Client: My target is an ImmA/IrrE family metallo-endopeptidase from Burkholderiales: MNEPNQRYEFKGIRVSRLNAATIQQRAKRFGQIMKIGRRTRYEMAHFIERLSDYKICIDPVADEEWLFVTDGICTPEDLTIRMPESTYQRMCAGDQEAIGLLFHELGHLMLAHKAVLHNERSAPASPEEDAEWQADAFATCVLARMKLPEIGQLSFNFHYG

The starting design is a 66-residue minibinder: MPPYHYNTAIYIDQYDDGSYTISVVDQVTNEVLETIDVDNVAEAREVLEEYKGHRPQYYLKKKKKQ

The predicted pose of the binder on its target:
């Protein structure tokens, strides 16, 4: 009855709940550790180098080899984020949409996204249990530290997959 | 096709000879539902198109062929 008509439709995997305040605090801590501020947009290659200190790899894939099923791919067990070479170049040039993609994918790593089991006793689904919603919330908080707009048309479109 | 099975993961192994192995996995149960070997990126894209409506989570690893 209410559940079928009010059921939240997940955009990504269902994960342990995190509310916006918790995500904001984690994004703030991440930004402090990685020294993210308004200058970061103009030094993205340097920022990528700092990520390697934490074993996180941003691996551009030649556009002709890109699979086009999604805008970016995060493989957490390898700590690797892959994107098309053209997207990578835009990110290094300071393009806000490409930078947003990077921090969305980093959100999957920083929030430790892992699918959880669901059964008939599970509480009703909410956006706070959606890995894509959480990653967007994470990215939005980090972008604010850079004085960049929140993820605008990223309302889950290019991360659906 | 149902709105999406947020339980589906697709592992994509890209080999250095240009071939791919695509494994479709229920990532909650960890059951491998399907394994598909293809020879090139165009075939890989074609296989992945079949699962696009399921909105799966994608993982990509680069590997050397044995």
């Amino acid at each position: 009855m209410n559940e079928p008509n009010q059921r939240y439709e997940f955009k990504g995997i269902r994960v342990s709940r995190l509310n916006a305040a918790t995500i904001q605090q984690r994004a703030k801590r991440f930004g402090q550790i990685m020294k993210i501020g308004r200058r970061t947009r103009y030094e993205m290659a340097h920022f990528i180098e700092r990520l390697s200190d934490y074993k996180i790899c941003i691996d551009p894939v030649a556009d002709e080899e890109w699979l086009f099923v999604t805008d970016g791919i995060c493989t957490p067990e390898d700590l690797t984020i892959r994107m098309p070479e053209s997207t990578y170049q835009r990110m290094c040039a300071g393009d806000q949409e490409a930078i947003g993609l990077l921090f969305h994918e980093l959100g999957h790593l920083m929030l430790a996204h892992k699918a959880v089991l669901h059964n008939e006793r599970s509480a009703p689904a909410s956006p706070e249990e959606d890995a894509e919603w959480q990653a967007d919330a994470f990215a939005t908080c980090v972008l604010a530290r850079m004085k960049l707009p929140e993820i605008g048309q990223l309302s889950f479109n290019f991360h659906y997959g | 096709m149902p709105p999406y099975h947020y339980n589906t993961a697709i592992y994509i192994d890209q080999y250095d000879d240009g071939s791919y192995t695509i494994s479709v996995v229920d990532q909650v149960t960890n059951e491998v539902l399907e394994t598909i070997d293809v020879d090139n990126v165009a075939e890989a894209r074609e296989v992945l198109e079949e699962y696009k409506g399921h909105r799966p989570q994608y993982y990509l690893k680069k590997k050397k062929k044995q």

How does it sit?

Consultant: All structures and effects here are computed predictions, not measurements. The binder's fourth strand runs along a target strand, with binder L60 making backbone hydrogen bonds to target T75 and R82. Binder I12, Y20, R45 and L48 gather around L67 in a target loop. Binder loops also reach target F10, R14, A115 and L117.

Client: What does the mutation Y6P do?

Consultant: Computed binding goes down sharply. The binder's loop tyrosine rests against target F10 and R14, and with proline the complex has no reliable predicted arrangement. Losing the ring or restricting the backbone may be costly in this particular sequence. The starting design stays.

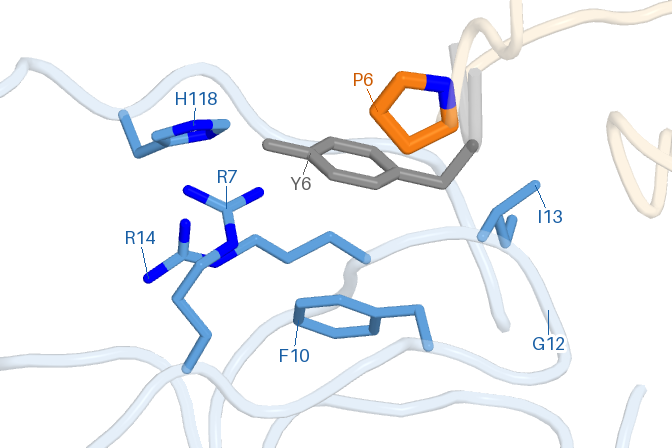
Y6P near target F10 and R14, with the old side chain gray, the new one orange and target residues blue. The close-ups each come from a single predicted structure, whose polar contacts are dashed; the text follows the consensus of the predictions, so the two can differ.

Client: And P56V?

Consultant: Predicted affinity increases, making this the best design so far. The loop proline only grazes target G161, and valine has no lasting contact. Next door, binder R55 now meets target F10 and K11, while binder K61 loses target D78. Removing proline may let the loop settle differently.

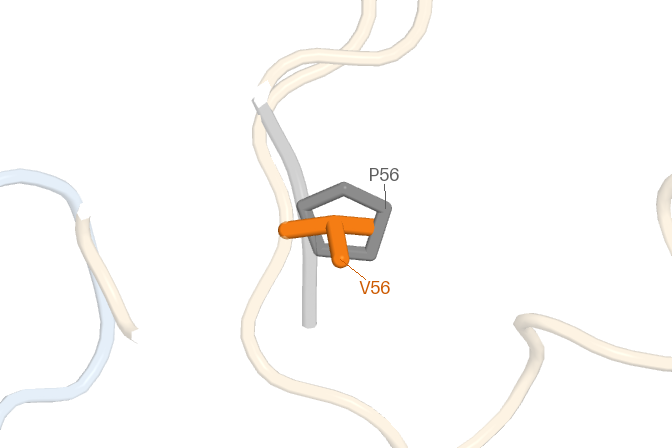
P56V, with no target residue near enough to draw.

Client: What about adding P3K, Q14K and K61R together?

Consultant: The design is predicted to bind more tightly, and all three carry forward. On the binder's first strand, K14 turns a hydrogen bond with target E65 into a salt bridge. On the fourth, R61 keeps the salt bridge to target E77 without lysine's packing on T75 and E77. Binder loop position 3 has no stable contact either way, and binder Y58 loses target T70 and I73. The new charge pair is a plausible cause, but no mutation is isolated.

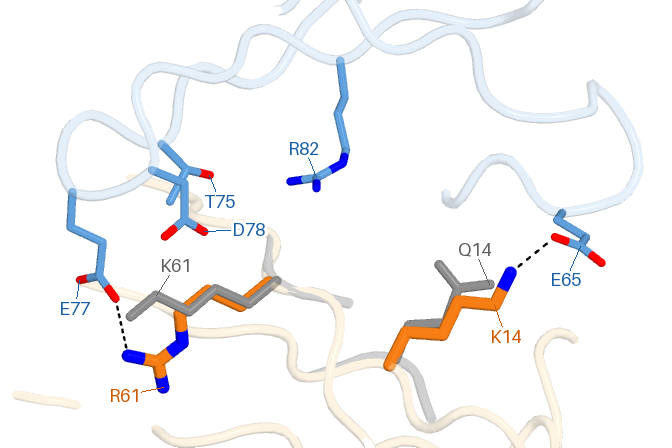
Q14K and K61R with target E65, T75 and E77.

Client: What does Y6P do on this background?

Consultant: Here it is predicted to bind better, and it joins the best design so far. Binder Y6 by now touches only target R14, whereas proline lies against target F10 and G12. Binder K52 gains target F68 and binder Y58 regains target I73, though binder R55 stops packing against target F10. The intervening mutations apparently change what this loop can accommodate, so a mutation's effect depends on its background.

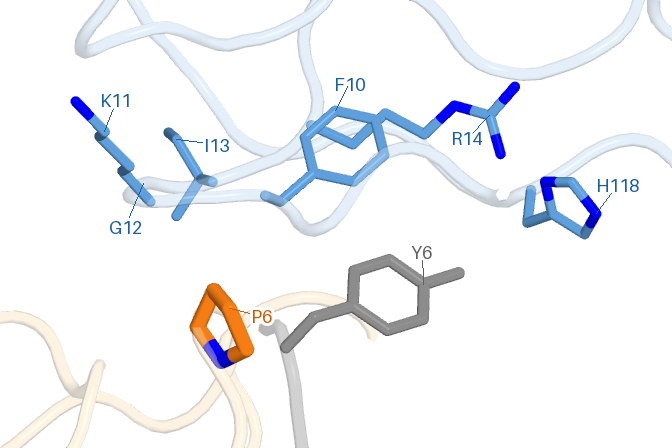
Y6P beside target F10, G12 and R14.

Client: How does A42E fare?

Consultant: Computed binding is about unchanged, so alanine stays. Neither residue at this binder helix position holds a target contact, which probably leaves the added charge little to act on.

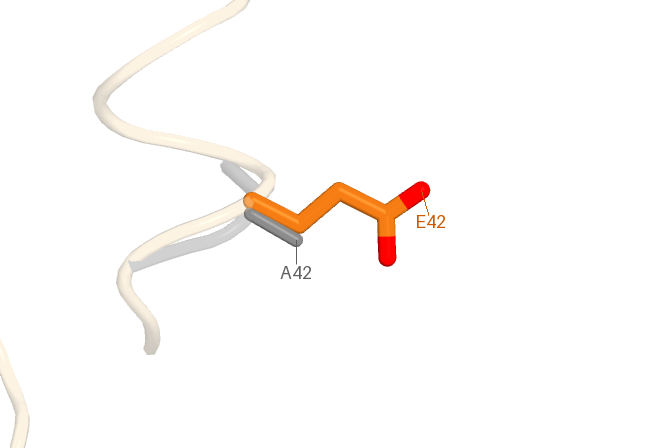
A42E, with no target residue within drawing range.

Client: And Y4F, R55S and K65P in one step?

Consultant: Predicted affinity decreases greatly, and the set is dropped. Binder R55, in a loop, forms a salt bridge with target E9, hydrogen bonds to the backbone of F10 and leans on K11. Serine keeps only the hydrogen bond. Binder loop positions 4 and 65 have no persistent contacts before or after, but that does not clear them.

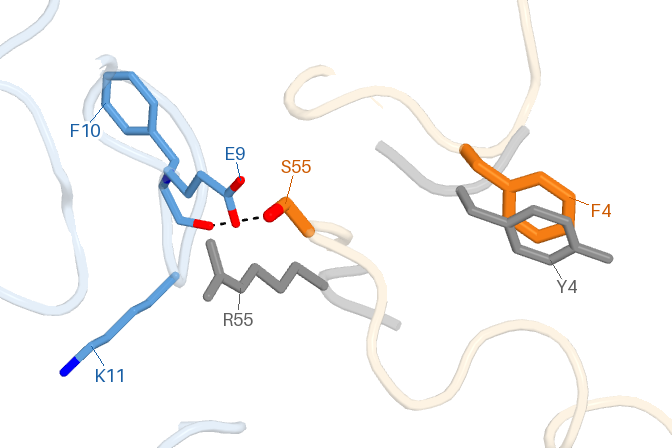
R55S and Y4F with target E9, F10 and K11.

Client: What about R55S alone?

Consultant: It is predicted to bind more weakly, so arginine stays. Serine touches target K11 but loses the E9 salt bridge and the F10 hydrogen bond, and binder K62 stops packing on target R82. Arginine's reach and charge probably matter. The drop is smaller than in the previous step, suggesting that Y4F, K65P or both add harm there.

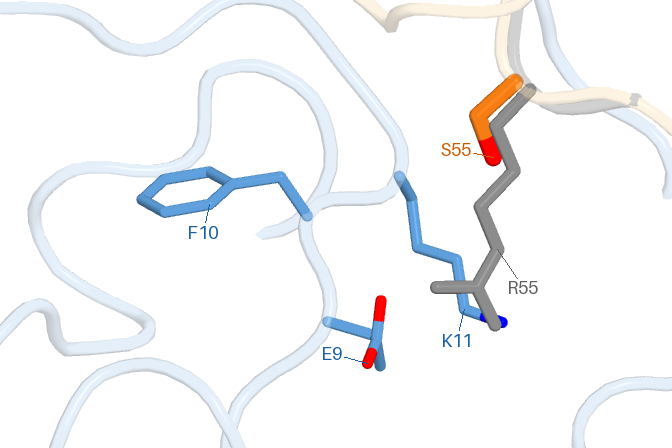
R55S beside target E9, F10 and K11.

Client: Suppose V24L, R55S and Q57R come together?

Consultant: Computed binding goes down a long way, and none is kept. Binder S55 retains only its hydrogen bond to target F10. On the fourth strand, R57 keeps glutamine's contact with target I13 and adds H108. Position 24, on the binder's second strand, has no regular target contact with either side chain. Elsewhere, binder P6, K52 and Y58 lose target G12, F68 and I73, respectively.

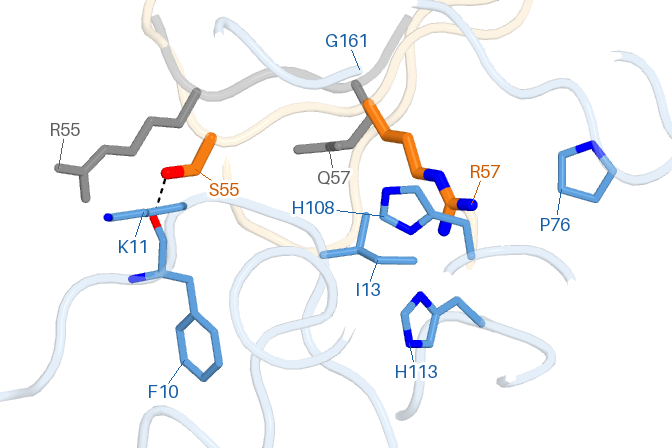
Q57R and R55S among target F10, K11, I13 and H108.

Client: And Y4F with R55S and Q57R?

Consultant: This variant is predicted to bind worse than the best design so far and is set aside. Binder S55 only brushes target F10 and K11, binder R57 again meets target I13 and H108, and binder F4 holds no contact. Binder K52 loses target F68. The loss is milder with Y4F in place of V24L, hinting that the larger leucine disturbs the binder's own packing.

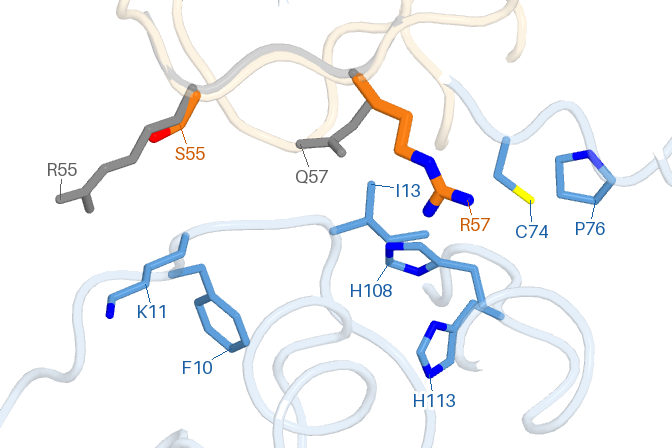
Q57R and R55S near target K11, I13 and H108.

Client: What happens with L60K?

Consultant: Predicted affinity decreases steeply, so leucine remains. Binder L60 packs against target I73 and R82 and ties the fourth strand to T75 and R82 through backbone hydrogen bonds. Lysine trades all that for a salt bridge with target D78. The binder shifts, gaining contacts with target F68 and I13 while its P6 and Q27 lose theirs. A charge pair seems a poor substitute for nonpolar packing and strand pairing.

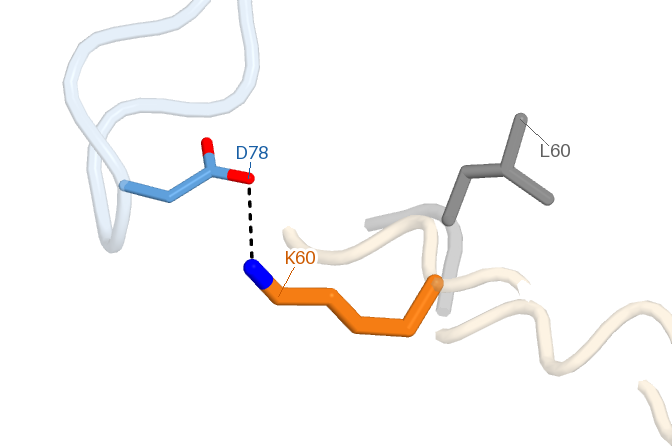
L60K and target D78, with the old binder laid onto the new pose.

Client: And K52I?

Consultant: It is predicted to bind far more weakly and is discarded. Binder K52 lies against target F68, and the isoleucine variant cannot be placed with confidence, so there are no new contacts to explain the loss. A side chain that branches close to the backbone may suit this binder loop poorly, even beside an aromatic partner.

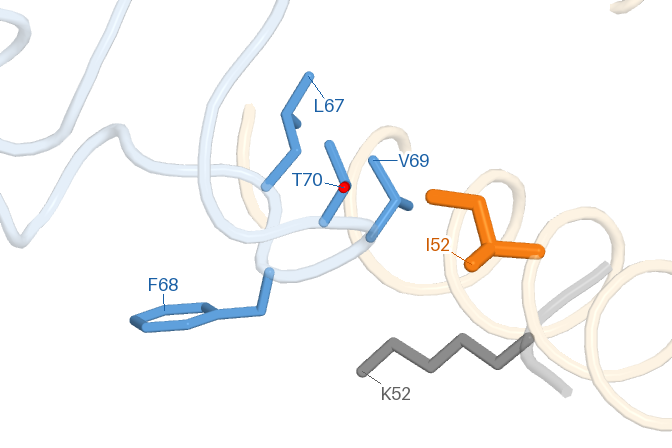
K52I laid onto the earlier design's pose, near target L67, F68 and V69.

Client: What does Q57R do by itself?

Consultant: Computed binding goes down, and glutamine stays. Arginine packs against and hydrogen bonds to target H108 and forms a salt bridge with target E132. However, glutamine's contact with target I13 disappears, as does that of binder Q27 with target A115. Since the combinations that keep I13 also fare worse, the contacts give no simple explanation. Added polar bonds do not guarantee a gain.

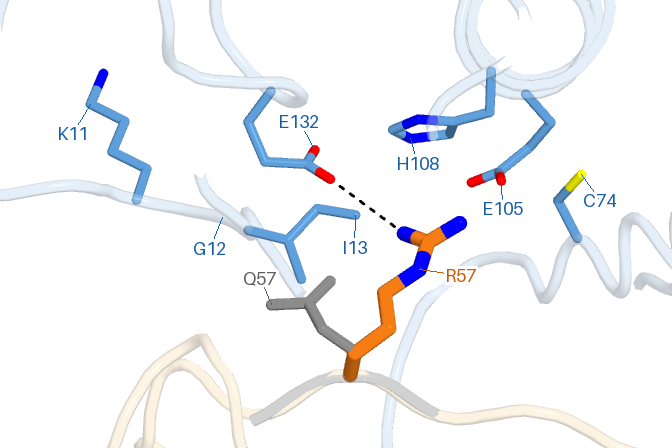
Q57R with target I13, H108 and E132.

Client: How about Q27E?

Consultant: Predicted affinity decreases, so it is not adopted. The binder's loop glutamine rests on target A115, which glutamate hardly reaches. Binder P6 loses target F10 and G12, and binder Y58 loses target I73, though binder R55 gains packing on F10. The two side chains are similar in shape, so the cost may come from placing a charge against a nonpolar patch.

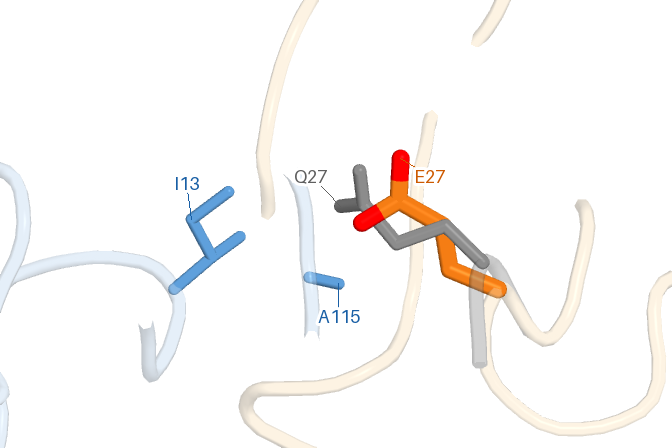
Q27E near target I13 and A115.

Client: What is the effect of Y59H?

Consultant: The design is predicted to bind worse, and tyrosine is retained. On the binder's fourth strand, histidine touches target T75 and P76 just as tyrosine does, though its smaller ring may cover them less well. Farther off, binder P6 loses its contacts, and binder R55 gives up its salt bridge to target E9 while gaining packing on F10.

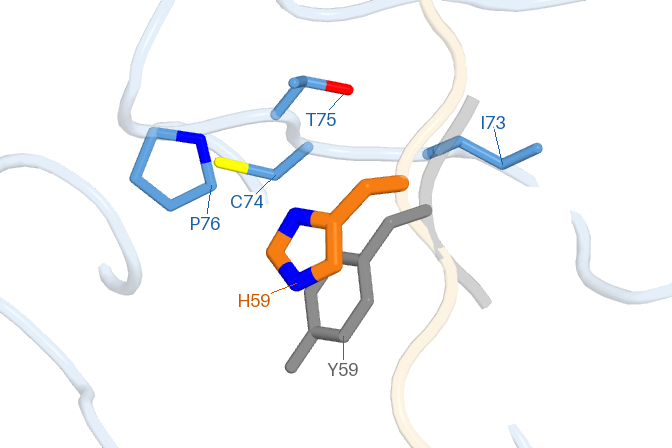
Y59H beside target T75 and P76.

Client: And Y59A?

Consultant: Computed binding goes down heavily, leaving the best design so far unchanged. Alanine keeps target T75 but no longer reaches P76. Binder P6 and K52 lose their contacts too, while binder R55 gains packing on target F10. Aromatic rings often stack well on proline, and that is probably part of what alanine lacks.

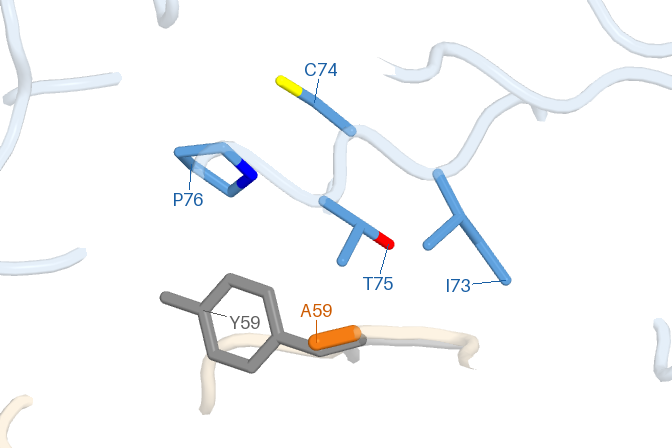
Y59A with target T75 and P76.

Client: What about R45Q?

Consultant: It is predicted to bind much more weakly and is not kept. From the binder's helix, R45 hydrogen bonds to the backbone of target E64 and W66 and lies along L67 and F68. Glutamine keeps only L67. Nearby packing rearranges, with binder I12 moving from target L67 to F68, and binder P6 loses its contacts. Arginine's length and positive charge likely suit the backbone carbonyls where this target helix ends.

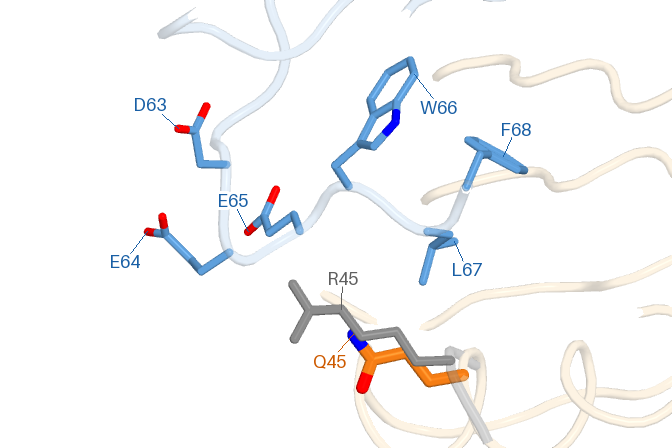
R45Q with target E64, W66, L67 and F68.

Client: How do K14R, L48F and R61Q do together?

Consultant: Predicted affinity decreases drastically, and none carries forward. Beforehand, binder K14 and R61 pair with target E65 and E77, and L48 on the binder's helix nestles against target L67 and V69. The variant has no dependable placement. Phenylalanine may crowd that loop, and glutamine cannot form a salt bridge, but the effects cannot be separated.

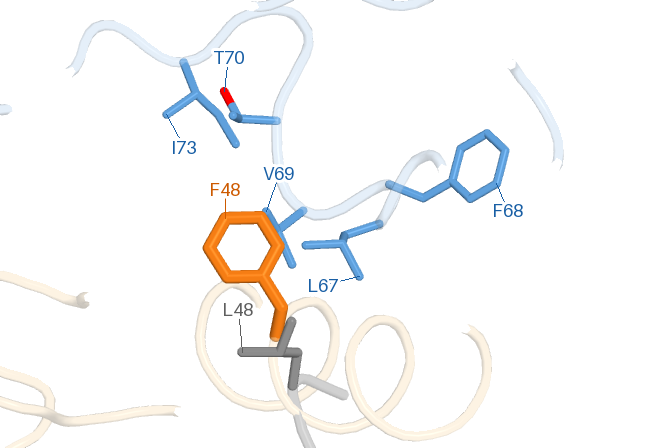
L48F laid onto the earlier design's pose, near target L67, F68 and V69.

Client: And Y59W?

Consultant: It is predicted to bind far worse, so tyrosine stays. Binder Y59's packing on target T75 and P76 gives way to a complex too uncertain to interpret. Tryptophan may be too bulky. Taken with histidine and alanine, this suggests a site suited to tyrosine's size and shape.

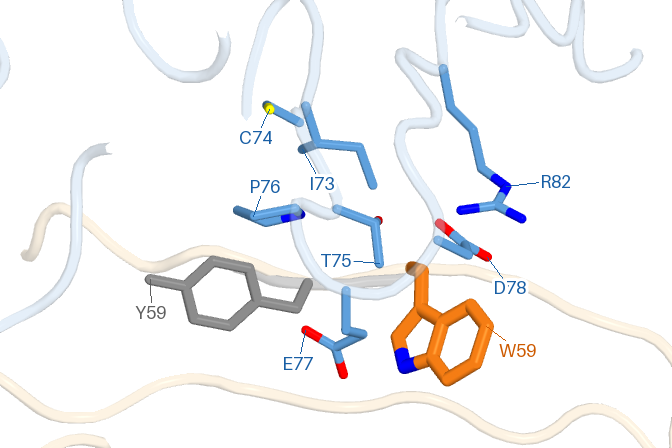
Y59W near target T75, P76 and E77.

Client: Which design is best overall?

Consultant: The one carrying P3K, Y6P, Q14K, P56V and K61R: MPKYHPNTAIYIDKYDDGSYTISVVDQVTNEVLETIDVDNVAEAREVLEEYKGHRVQYYLRKKKKQ

It is predicted to bind far more tightly than the start, and its interface is modelled with confidence.

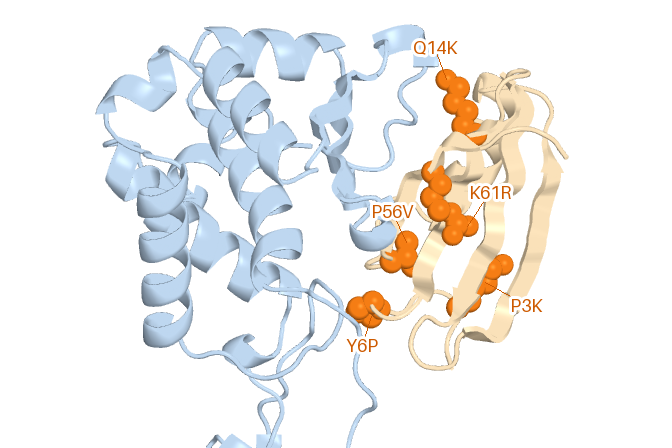
The whole final complex, with the target pale blue, the binder pale orange and side chains that differ from the start as orange spheres.

Client: What does this target want from a binder?

Consultant: The predictions favor a binder strand laid along the target's, with Y58 against target V69, T70 and I73, a tyrosine at 59 over target T75 and P76, and a nonpolar leucine at 60 with its backbone bonds intact. Around target L67 and F68, they favor nonpolar binder I12 and L48 alongside the long side chains of R45 and K52.

They also favor positive binder residues facing target acids: K14 with E65, R55 with E9 and R61 with E77, although only R55 is tested alone. In the binder's loops, valine is preferred to proline at 56, while proline at 6 helps only with the other retained mutations in place.

On the binder, the predictions argue against lysine at 60, glutamate at 27, arginine at 57, isoleucine at 52, shortening R45 or R55, and making Y59 either smaller or larger.